A binder for this site on a CpXC domain-containing protein from Actinomycetes faces a surface of mixed chemistry. A short helix carrying glycine, cysteine, leucine and phenylalanine lies among loops rich in arginine and acidic residues, so nonpolar surface, exposed backbone and charges of both signs sit side by side. All structures and binding effects described here are computed, and none has been measured.

Target sequence: MDAAFDVLTRIRANRGAPQPIGERCEMCSEAIADEHQHVVNLEGRQLMCVCRGCYLLFTDTAADLRYRAIPDRYLVFEGFALDRRAWEALQIPVGLAFFFHNSTLGRTVAFYPGPAGATESELDLQAWNDIRTSDPRVDTAAADTEALLVRVPDDETASPRAYLVPIDACYEFVGRLRMMWRGFDGGQDVRSYIEGFFEQLDNRSRVVDRT

Starting binder, a 94-residue miniprotein: NNFDKFEKYSFSNIKNEDLLKQIVKAILAVMKEYGISREEYAEDSPEMKFEIFKYLEKKGLLKPKELNEKSAKEILKVVREVIEEYLKKKKKKQ

A model of the two together, with the target as the first chain:
């Protein structure tokens, strides 16, 4: 059961309810652009749409805050080194998974695409530690606000890729998959969306060298 | 309506990022002085922000000619005075 993503997806759907005049900052009520920043409420994992000023109030992580500002950074790890035995031990049935550290649970959780938008995988701690050991850059991702996104191609001659993405991008991804999922394997619309999503990631991500 | 009131004074209208950061730093400093959590600010922020911006505009601090230590001190003074007055009003309504 993808309880964490299910909660986030339901909150996103509820935020689709009408607002007085366009989108508004959920803290100070000023109007905000369609493209804006988010804060995550660690209690229940709700996203909050915020203006730049309110966002800046939460960028200091020195205290135990109920809210965390979600960074606006996208990274791709050049020459990503994946421990293939560790990947197979995770038993993810598709070549795509998200990993993020949930500080409330005190552990990293893994998800992969499914009918509810994402399906939670049982995360073998040894397999996850082996993945981290193979490429320590995965530890760059901030808890609660960023995720590691790993894509493993079906073609064994193609190299696996890893991205660091903000969790609000993951929320949007999951929400879109949930809305368009059809049949057992998601259907053509899901496959096309996933392809477009990775094209956008390749265009916007800053390359992080292995060294 | 309340949204029209808040539209006049908004963080989004401050295009100078350095000025925005000075105002936010002042808000955080005063919140620390009075023990106001960021969560408490977030829940009360529409009215508090409106009052802060109104007085910053009155003092010419929303469009300063120069951003320096002097402007930061003046912004902090205004923010402190506004938050003090806001807290007095909130306490009386309890």
């Amino acid at each position: 059961m993808d309880a964490a993503f299910d909660v986030l997806t339901r909150i996103r759907a509820n935020r689709g309810a009408p607002q007085p005049i366009g989108e508004r900052c959920e803290m100070c009520s000023e109007a905000i652009a369609d493209e804006h920043q988010h804060v995550v409420n660690l209690e229940g994992r709700q996203l909050m749409c915020v203006c730049r000023g309110c966002y800046l109030l939460f960028t200091d992580t020195a205290a135990d805050l109920r809210y965390r500002a979600i960074p606006d950074r996208y990274l791709v790890f050049e020459g990503f080194a994946l421990d293939r035995r560790a990947w197979e031990a995770l038993q993810i049935p598709v070549g795509l998974a998200f990993f993020f550290h949930n500080s409330t649970l005190g552990r990293t959780v893994a998800f992969y695409p499914g009918p509810a938008g994402a399906t939670e995988s049982e995360l073998d701690l040894q397999a996850w530690n082996d993945i981290r050991t193979s490429d320590p850059r995965v530890d760059t991702a901030a808890a609660d606000t960023e995720a590691l996104l790993v894509r493993v191609p079906d073609d064994e001659t193609a190299s696996p890729r890893a991205y660091l993405v903000p969790i609000d991008a993951c929320y949007e991804f999951v929400g879109r998959l949930r809305m368009m999922w059809r049949g057992f394997d998601g259907g053509q619309d899901v496959r096309s969306y996933i392809e477009g999503f990775f094209e956008q990631l390749d265009n916007r991500s800053r390359v992080v060298d292995r060294t | 309506n309340n949204f029209d009131k808040f539209e006049k004074y908004s963080f989004s209208n401050i295009k100078n990022e350095d000025l925005l950061k000075q105002i936010v730093k002042a808000i955080l400093a005063v919140m620390k002085e009075y023990g106001i959590s960021r969560e408490e600010y977030a829940e009360d922020s529409p009215e508090m922000k409106f009052e802060i911006f109104k007085y910053l505009e009155k003092k010419g601090l929303l469009k300063p000619k120069e951003l320096n230590e002097k402007s930061a001190k003046e912004i902090l003074k205004v923010v402190r005075e506004v938050i003090e007055e806001y807290l007095k009003k909130k306490k009386k309504k309890q």

The binder's first helix and the following loop meet the target around Arg24 and Glu30. Helix 2 lies against the target helix from Arg52 to Leu57, and helix 3 reaches target Met27, Cys28, Leu57, Phe58 and Leu65 to Tyr67. Every swap is made in the binder, on the best design so far, called the template.

V24R replaces a helix 2 valine that rests against target Gly53, Leu56 and Leu57. The variant is expected to be a far weaker binder, and the template stays. No reliable bound arrangement emerges, probably because a long, charged side chain fits poorly against this nonpolar stretch.

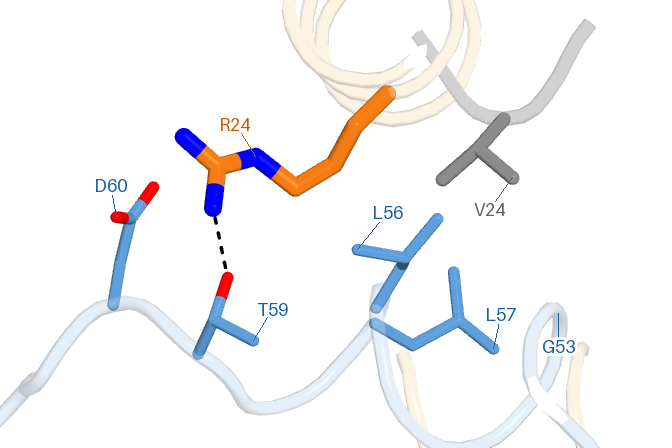
V24R beside target Gly53, Leu56 and Leu57, with the old side chain gray, the new one orange and target residues blue. In every panel, a dashed line is a polar contact in that particular model; only those that persist from model to model count as bonds in the text.

F11Y+R38E+K49R alters the loop and helix 3. Binder Phe11 covers target Cys51, Gly53 and Cys54 and makes a backbone hydrogen bond to Glu30. Binder Arg38 bonds to the target's Leu57 backbone and touches Phe58 and Leu65, while binder Lys49 lies against target Cys28 and pairs with Glu30. Predicted binding is reduced. The complex is too uncertain to assign contacts, though charge reversal near target Asp60 may contribute.

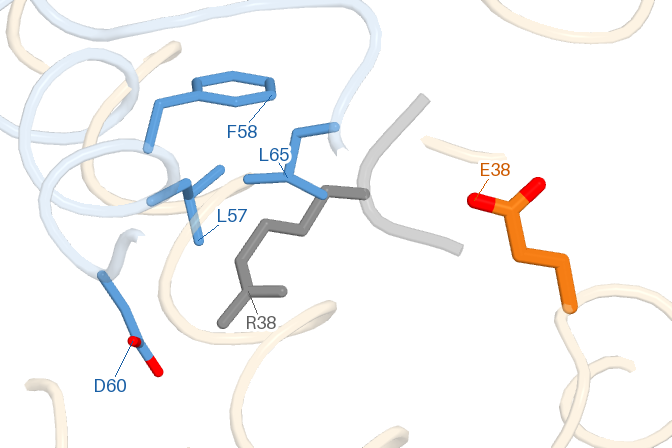
R38E, overlaid on the template's pose, with target Leu57, Phe58, Asp60 and Leu65.

S10R+F11I+R38K changes the same phenylalanine and arginine, along with loop residue Ser10, which touches target Glu30. The variant comes out far behind in the prediction. It cannot be placed reliably on the target, so the responsible swap is unclear.

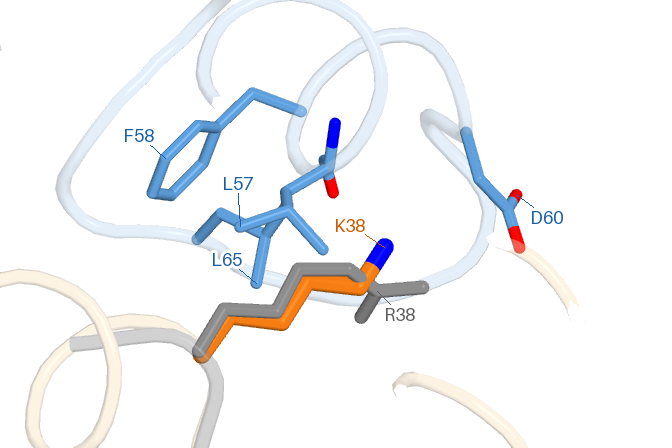
R38K, overlaid on the template's pose, with target Leu57, Phe58, Asp60 and Leu65.

S45A removes a helix 3 hydroxyl from a serine that bonds to the backbone of target Met27 and touches Cys28. Predicted binding is improved, and this becomes the template. Alanine keeps the Cys28 contact without the hydrogen bond, suggesting that the bond does not repay the cost of taking a hydroxyl out of water.

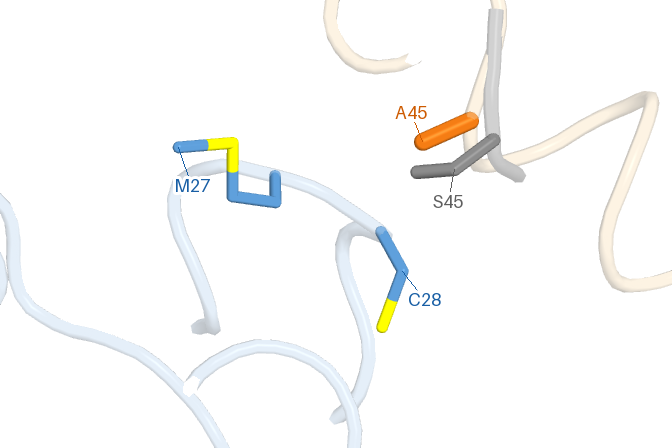
S45A beside target Met27 and Cys28.

In E7D+E39Y+A72K, Glu7 of helix 1 starts in a salt bridge with target Arg24. Glu39 of helix 3 pairs with target Arg66 and touches Tyr67, while Ala72 of helix 4 has no lasting contact. Predicted binding is essentially unchanged, and the swaps are not kept. The aspartate retains the bridge and bonds to the target's Ala31 backbone. The tyrosine meets target Phe58, Arg66 and Tyr67, trading the salt bridge for a backbone hydrogen bond, and the lysine stays unengaged. Gains and losses may cancel.

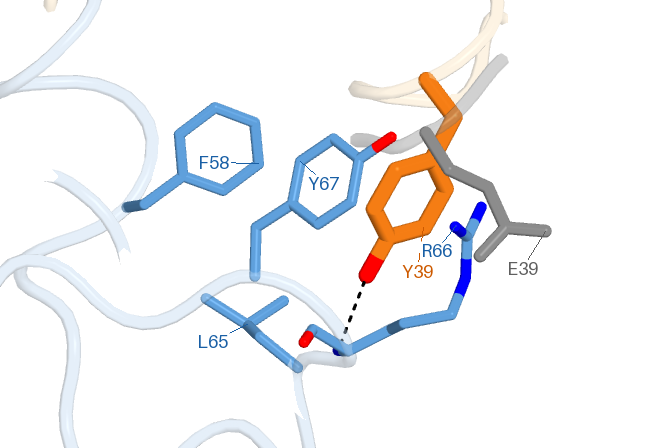
E39Y among target Phe58, Leu65, Arg66 and Tyr67.

K21R+E39Y+A42V combines the same replacement of Glu39 with swaps at Lys21 of helix 2, which grazes target Leu56, and Ala42 of helix 3, which touches target Met27. The variant comes out ahead in the prediction and becomes the template. The arginine settles against Leu56 despite nearby target Arg52, the tyrosine again bonds to the target's Arg66 backbone, and the valine reaches target Phe58 as well as Met27. Fuller nonpolar packing is a plausible cause, though no swap is isolated.

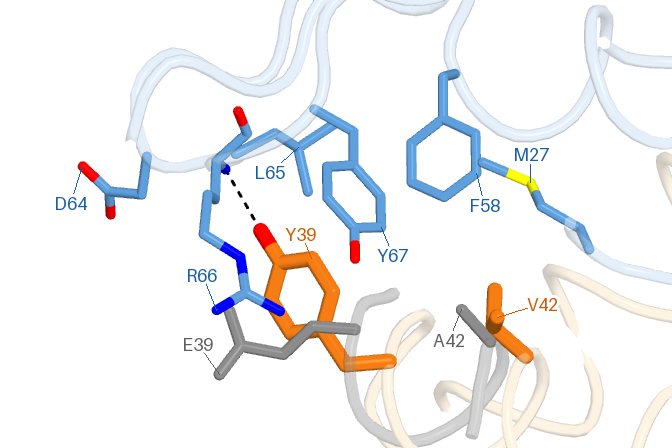
E39Y+A42V with target Met27, Phe58, Arg66 and Tyr67.

I27Y+K49R enlarges a helix 2 isoleucine that only brushes target Leu57 and replaces the lysine lying across target Cys28 and Glu30. Predicted binding is sharply reduced. Both new residues keep the old contacts, but binder Val24 loses target Gly53 and binder Pro46 loses target Cys28. The extra bulk may disturb how the helices sit.

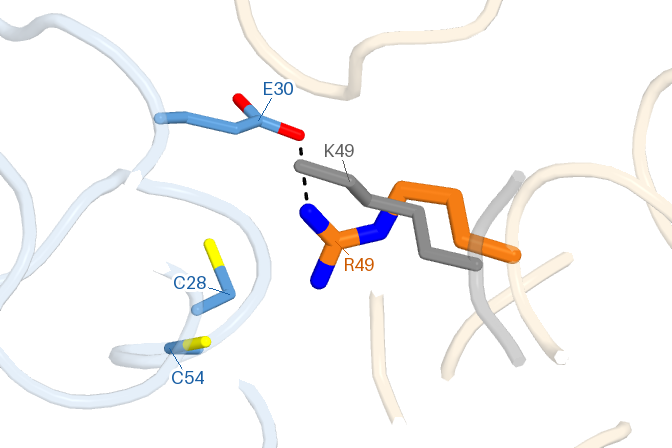
K49R beside target Cys28, Glu30 and Cys54.

F11L, made alone, exchanges the ring covering target Cys51, Gly53 and Cys54 for a branched aliphatic group. This variant is expected to be a much weaker binder. Leucine merely grazes target Glu30, without the backbone hydrogen bond, and binder Leu20 and Val24 both lose target Gly53. Hydrophobicity alone seems insufficient: glycine leaves backbone exposed, and a broad, flat ring probably covers it better.

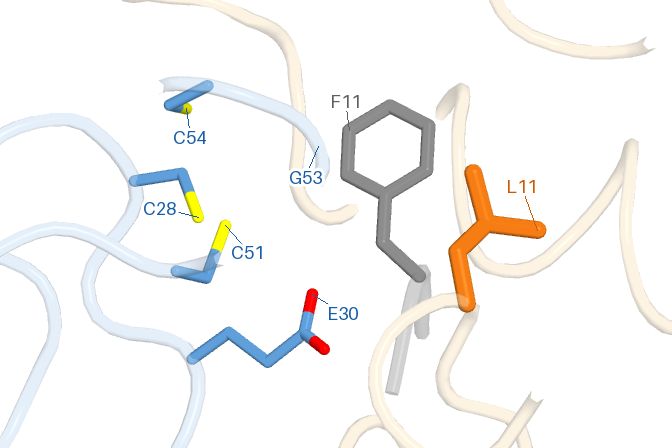
F11L with target Glu30, Cys51, Gly53 and Cys54.

F11D+V42A puts an acid in place of that ring and trims the valine touching target Met27 and Phe58. The pair falls far behind in the prediction. Aspartate retains the backbone bond to target Glu30, touches Cys51 and bonds to the Gly53 backbone, but brings its charge close to that of Glu30. Alanine gives up Phe58. Repulsion and lost packing probably outweigh the new bond.

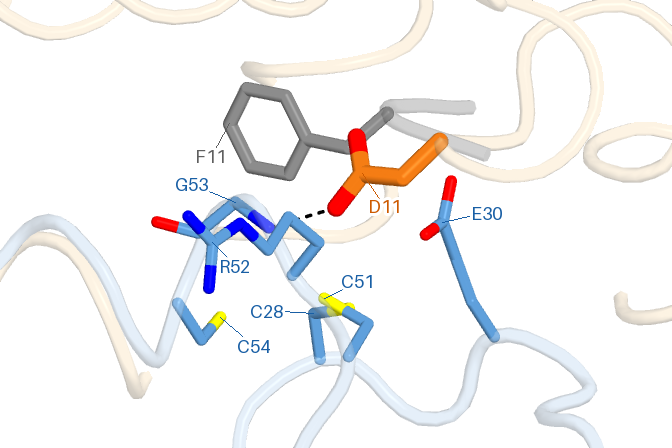
F11D with target Glu30, Cys51, Arg52 and Gly53.

F3M+F11H replaces Phe3 of helix 1, which lies against target Arg24 and Ser29, and the loop ring over target Gly53. Predicted binding is greatly reduced. No dependable complex is available to explain this, although histidine may be too small and polar to stand in for phenylalanine.

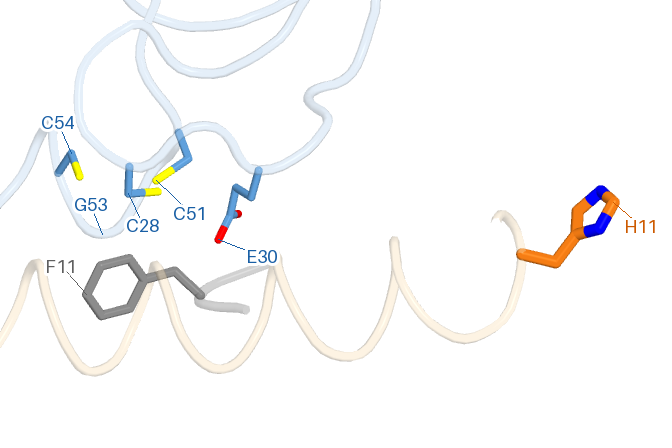
F11H, overlaid on the template's pose, with target Glu30, Cys51, Gly53 and Cys54.

E7D+S10T shortens the acid paired with target Arg24 and adds a methyl group to the serine touching target Glu30. The variant is expected to be a stronger binder, and both swaps carry forward. Those contacts persist and the aspartate adds a bond to the target's Ala31 backbone, while binder Phe3 leaves target Ser29. Threonine may steady the loop. Since E7D also appears in a neutral variant, its new bond cannot take sole credit.

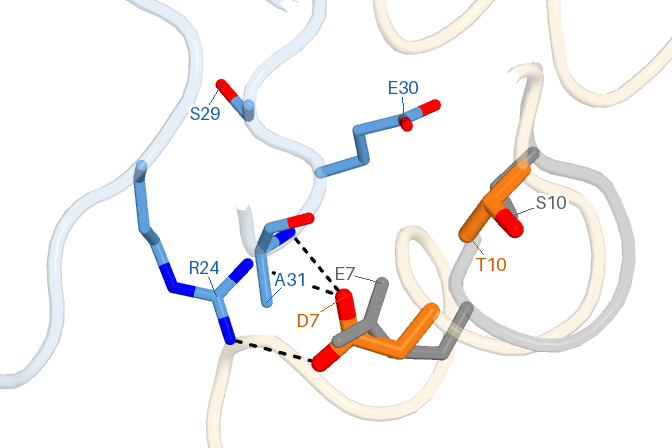
E7D+S10T beside target Arg24, Ser29, Glu30 and Ala31.

F3R+F6I+D44N changes two helix 1 rings, Phe3 against target Arg24 and Phe6 against target Ser29, plus Asp44 of helix 3, which has no stable target contact. Predicted binding is improved, giving a new template. Isoleucine touches both Ser29 and Glu30 of the target, arginine stays against Arg24 despite their like charges, and asparagine remains unengaged. A better fit at position 6 or a more positive binder could help, but the contacts do not settle the cause.

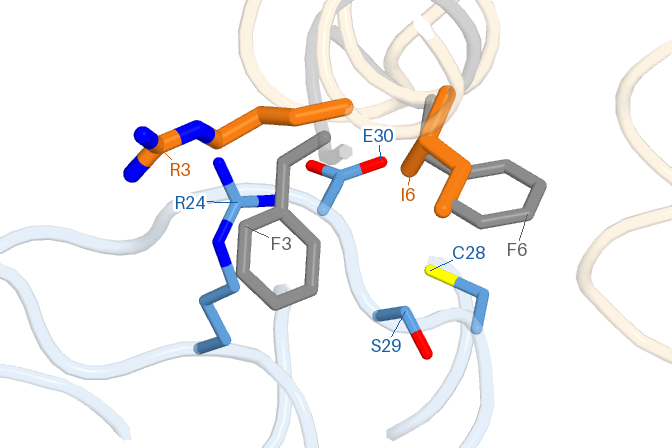
F3R+F6I with target Arg24, Cys28, Ser29 and Glu30.

F11V+L20M+R38K replaces the ring now on target Cys51 and Gly53, a helix 2 leucine on target Arg52 and Leu56, and binder Arg38, which now also pairs with target Asp60. The variant comes out far behind in the prediction. Valine keeps only the backbone bond to target Glu30. Methionine adds Gly53, and lysine preserves the arginine's polar contacts but loses target Leu65. Given the F11L result, the missing ring is the likeliest cause.

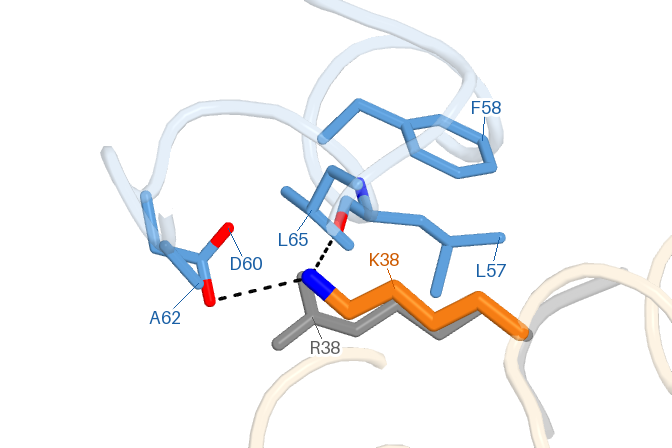
R38K among target Leu57, Phe58, Asp60 and Leu65.

R3D+D7W+L20S alters both helix 1 residues that meet target Arg24, and the leucine on target Arg52 and Leu56. Predicted binding is reduced. The new aspartate finds no steady partner, tryptophan rests on target Ser29 and Glu30 without the former salt bridge or Ala31 bond, and serine scarcely reaches the leucine's partners. Binder Ile6 and Phe11 also lose contacts, suggesting that this side of the interface loosens.

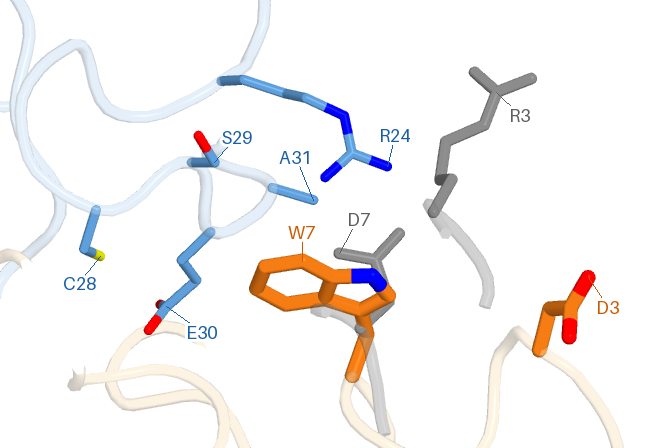
R3D+D7W with target Arg24, Ser29, Glu30 and Ala31.

R3F+F11W+Y39H swaps the arginine beside target Arg24, the ring on target Cys51 and Gly53, and the tyrosine against target Phe58, Arg66 and Tyr67. The variant comes out about level in the prediction, so the template stays. Phenylalanine touches Arg24, and tryptophan preserves the loop's contacts while also leaning on target Glu30. Histidine keeps the Arg66 backbone bond and exchanges Phe58 for target Leu65. Another large, mostly nonpolar aromatic thus seems acceptable at position 11, at least in this combination.

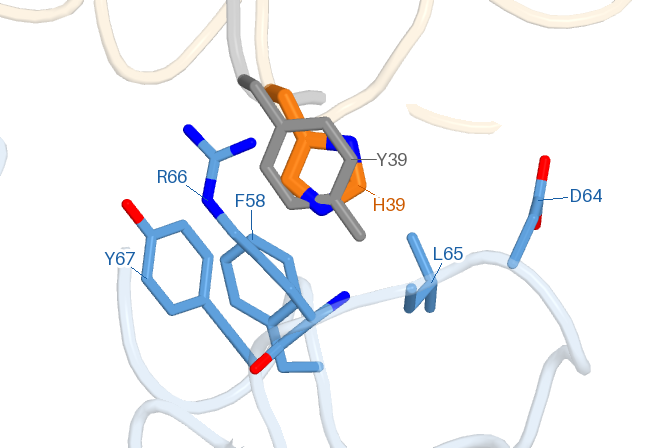
Y39H among target Phe58, Leu65, Arg66 and Tyr67.

S12K+A45W replaces a loop serine that bonds to target Glu30 through both backbone and side chain, and the alanine on target Cys28. The variant is expected to be a far weaker binder. Lysine keeps only the backbone bond. Tryptophan spreads over target Met27, Cys28 and Cys54, yet binder Asp7 and Tyr39 lose their bonds to the target backbone. The large ring may wedge the surfaces apart, and the missing hydroxyl may also matter.

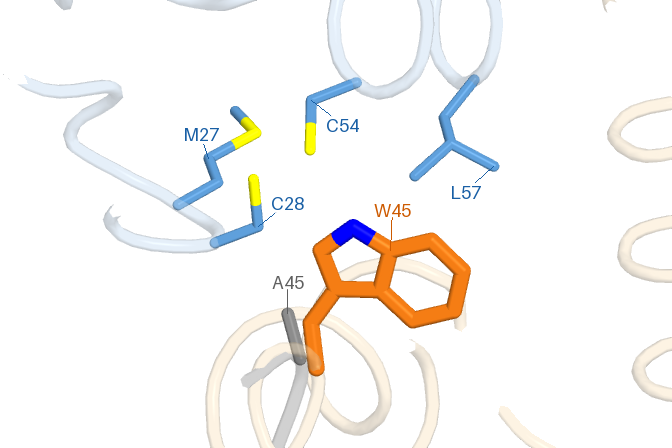
A45W with target Met27, Cys28, Cys54 and Leu57.

S12Y+V24N+K49W changes the serine and lysine that hold target Glu30, together with the valine on target Gly53, Leu56 and Leu57. Predicted binding is greatly reduced. The binder has no trustworthy placement, so crowding around Glu30 and a polar amide against the leucines are only possible explanations.

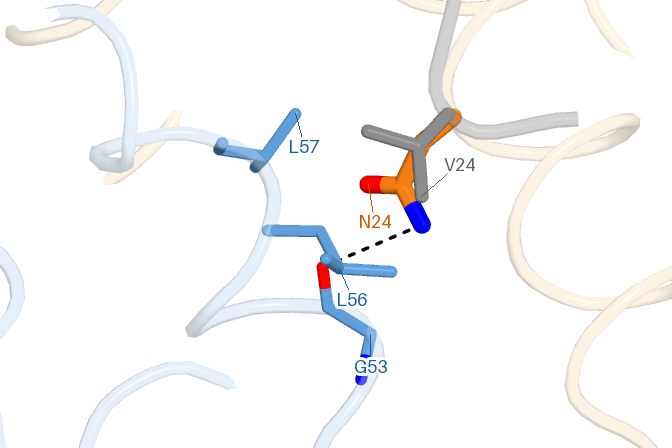
V24N with target Gly53, Leu56 and Leu57.

E17Y+Y39H+Y41I replaces a helix 2 glutamate paired with target Arg52 and two helix 3 tyrosines, the first on target Phe58, Arg66 and Tyr67 and the second on Leu57. The variant lands far behind in the prediction. The new tyrosine touches and hydrogen-bonds to Arg52 without a salt bridge, histidine bonds to Arg66 and Tyr67, and isoleucine hardly reaches Leu57. Binder Arg21 also leaves target Leu56. Because Y39H is tolerated in another combination, suspicion falls on the lost charge pair and the thinner cover of Leu57.

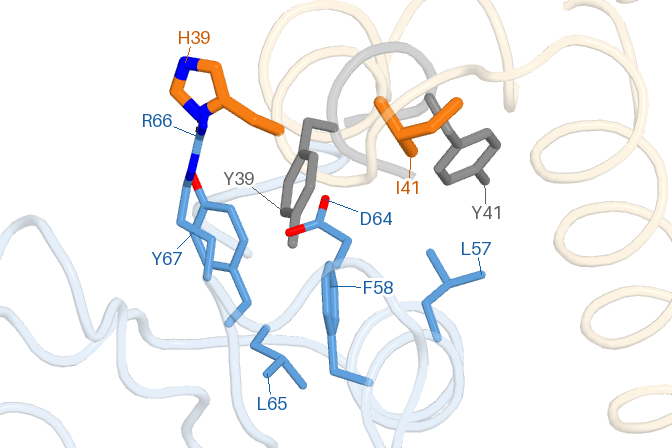
Y39H+Y41I with target Leu57, Phe58, Arg66 and Tyr67.

The best design carries F3R+F6I+E7D+S10T+K21R+E39Y+A42V+D44N+S45A. It is expected to be a far stronger binder than the starting design, and its interface is modelled with confidence.

Final sequence: NNRDKIDKYTFSNIKNEDLLRQIVKAILAVMKEYGISRYEYVENAPEMKFEIFKYLEKKGLLKPKELNEKSAKEILKVVREVIEEYLKKKKKKQ

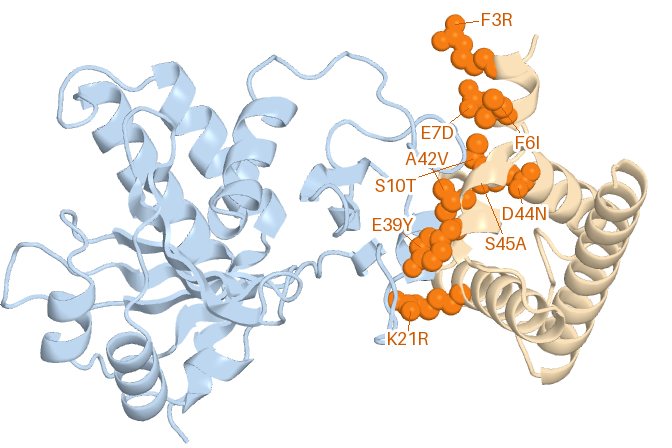
The final complex, with the target pale blue, the binder pale orange and side chains that differ from the start as orange spheres.

Against this target, the predictions favor a closely fitted nonpolar center. The clearest preferences, each supported by a single swap, are a large aromatic at binder position 11 over target Cys51 and Gly53, a compact nonpolar residue at position 24 against the target helix, and alanine over serine at position 45 beside target Cys28. The best design extends this center with binder Leu20, Leu28, Tyr41 and Val42, which together cover target Leu56, Leu57, Phe58 and Met27.

Around that center, the predictions favor matched polar partners, although the evidence comes from combined swaps. Acids at binder positions 7 and 17 face target Arg24 and Arg52, and binder Ser12 and Lys49 hold target Glu30. Binder Arg38 reaches target Asp60 and the Leu57 backbone, and binder Tyr39 bonds to the target's Arg66 backbone. The predictions disfavor aliphatic, acidic or small polar rings in place of Phe11, charged or polar side chains at position 24, and added bulk at positions 27, 45 and 49, even where a larger residue touches more of the target.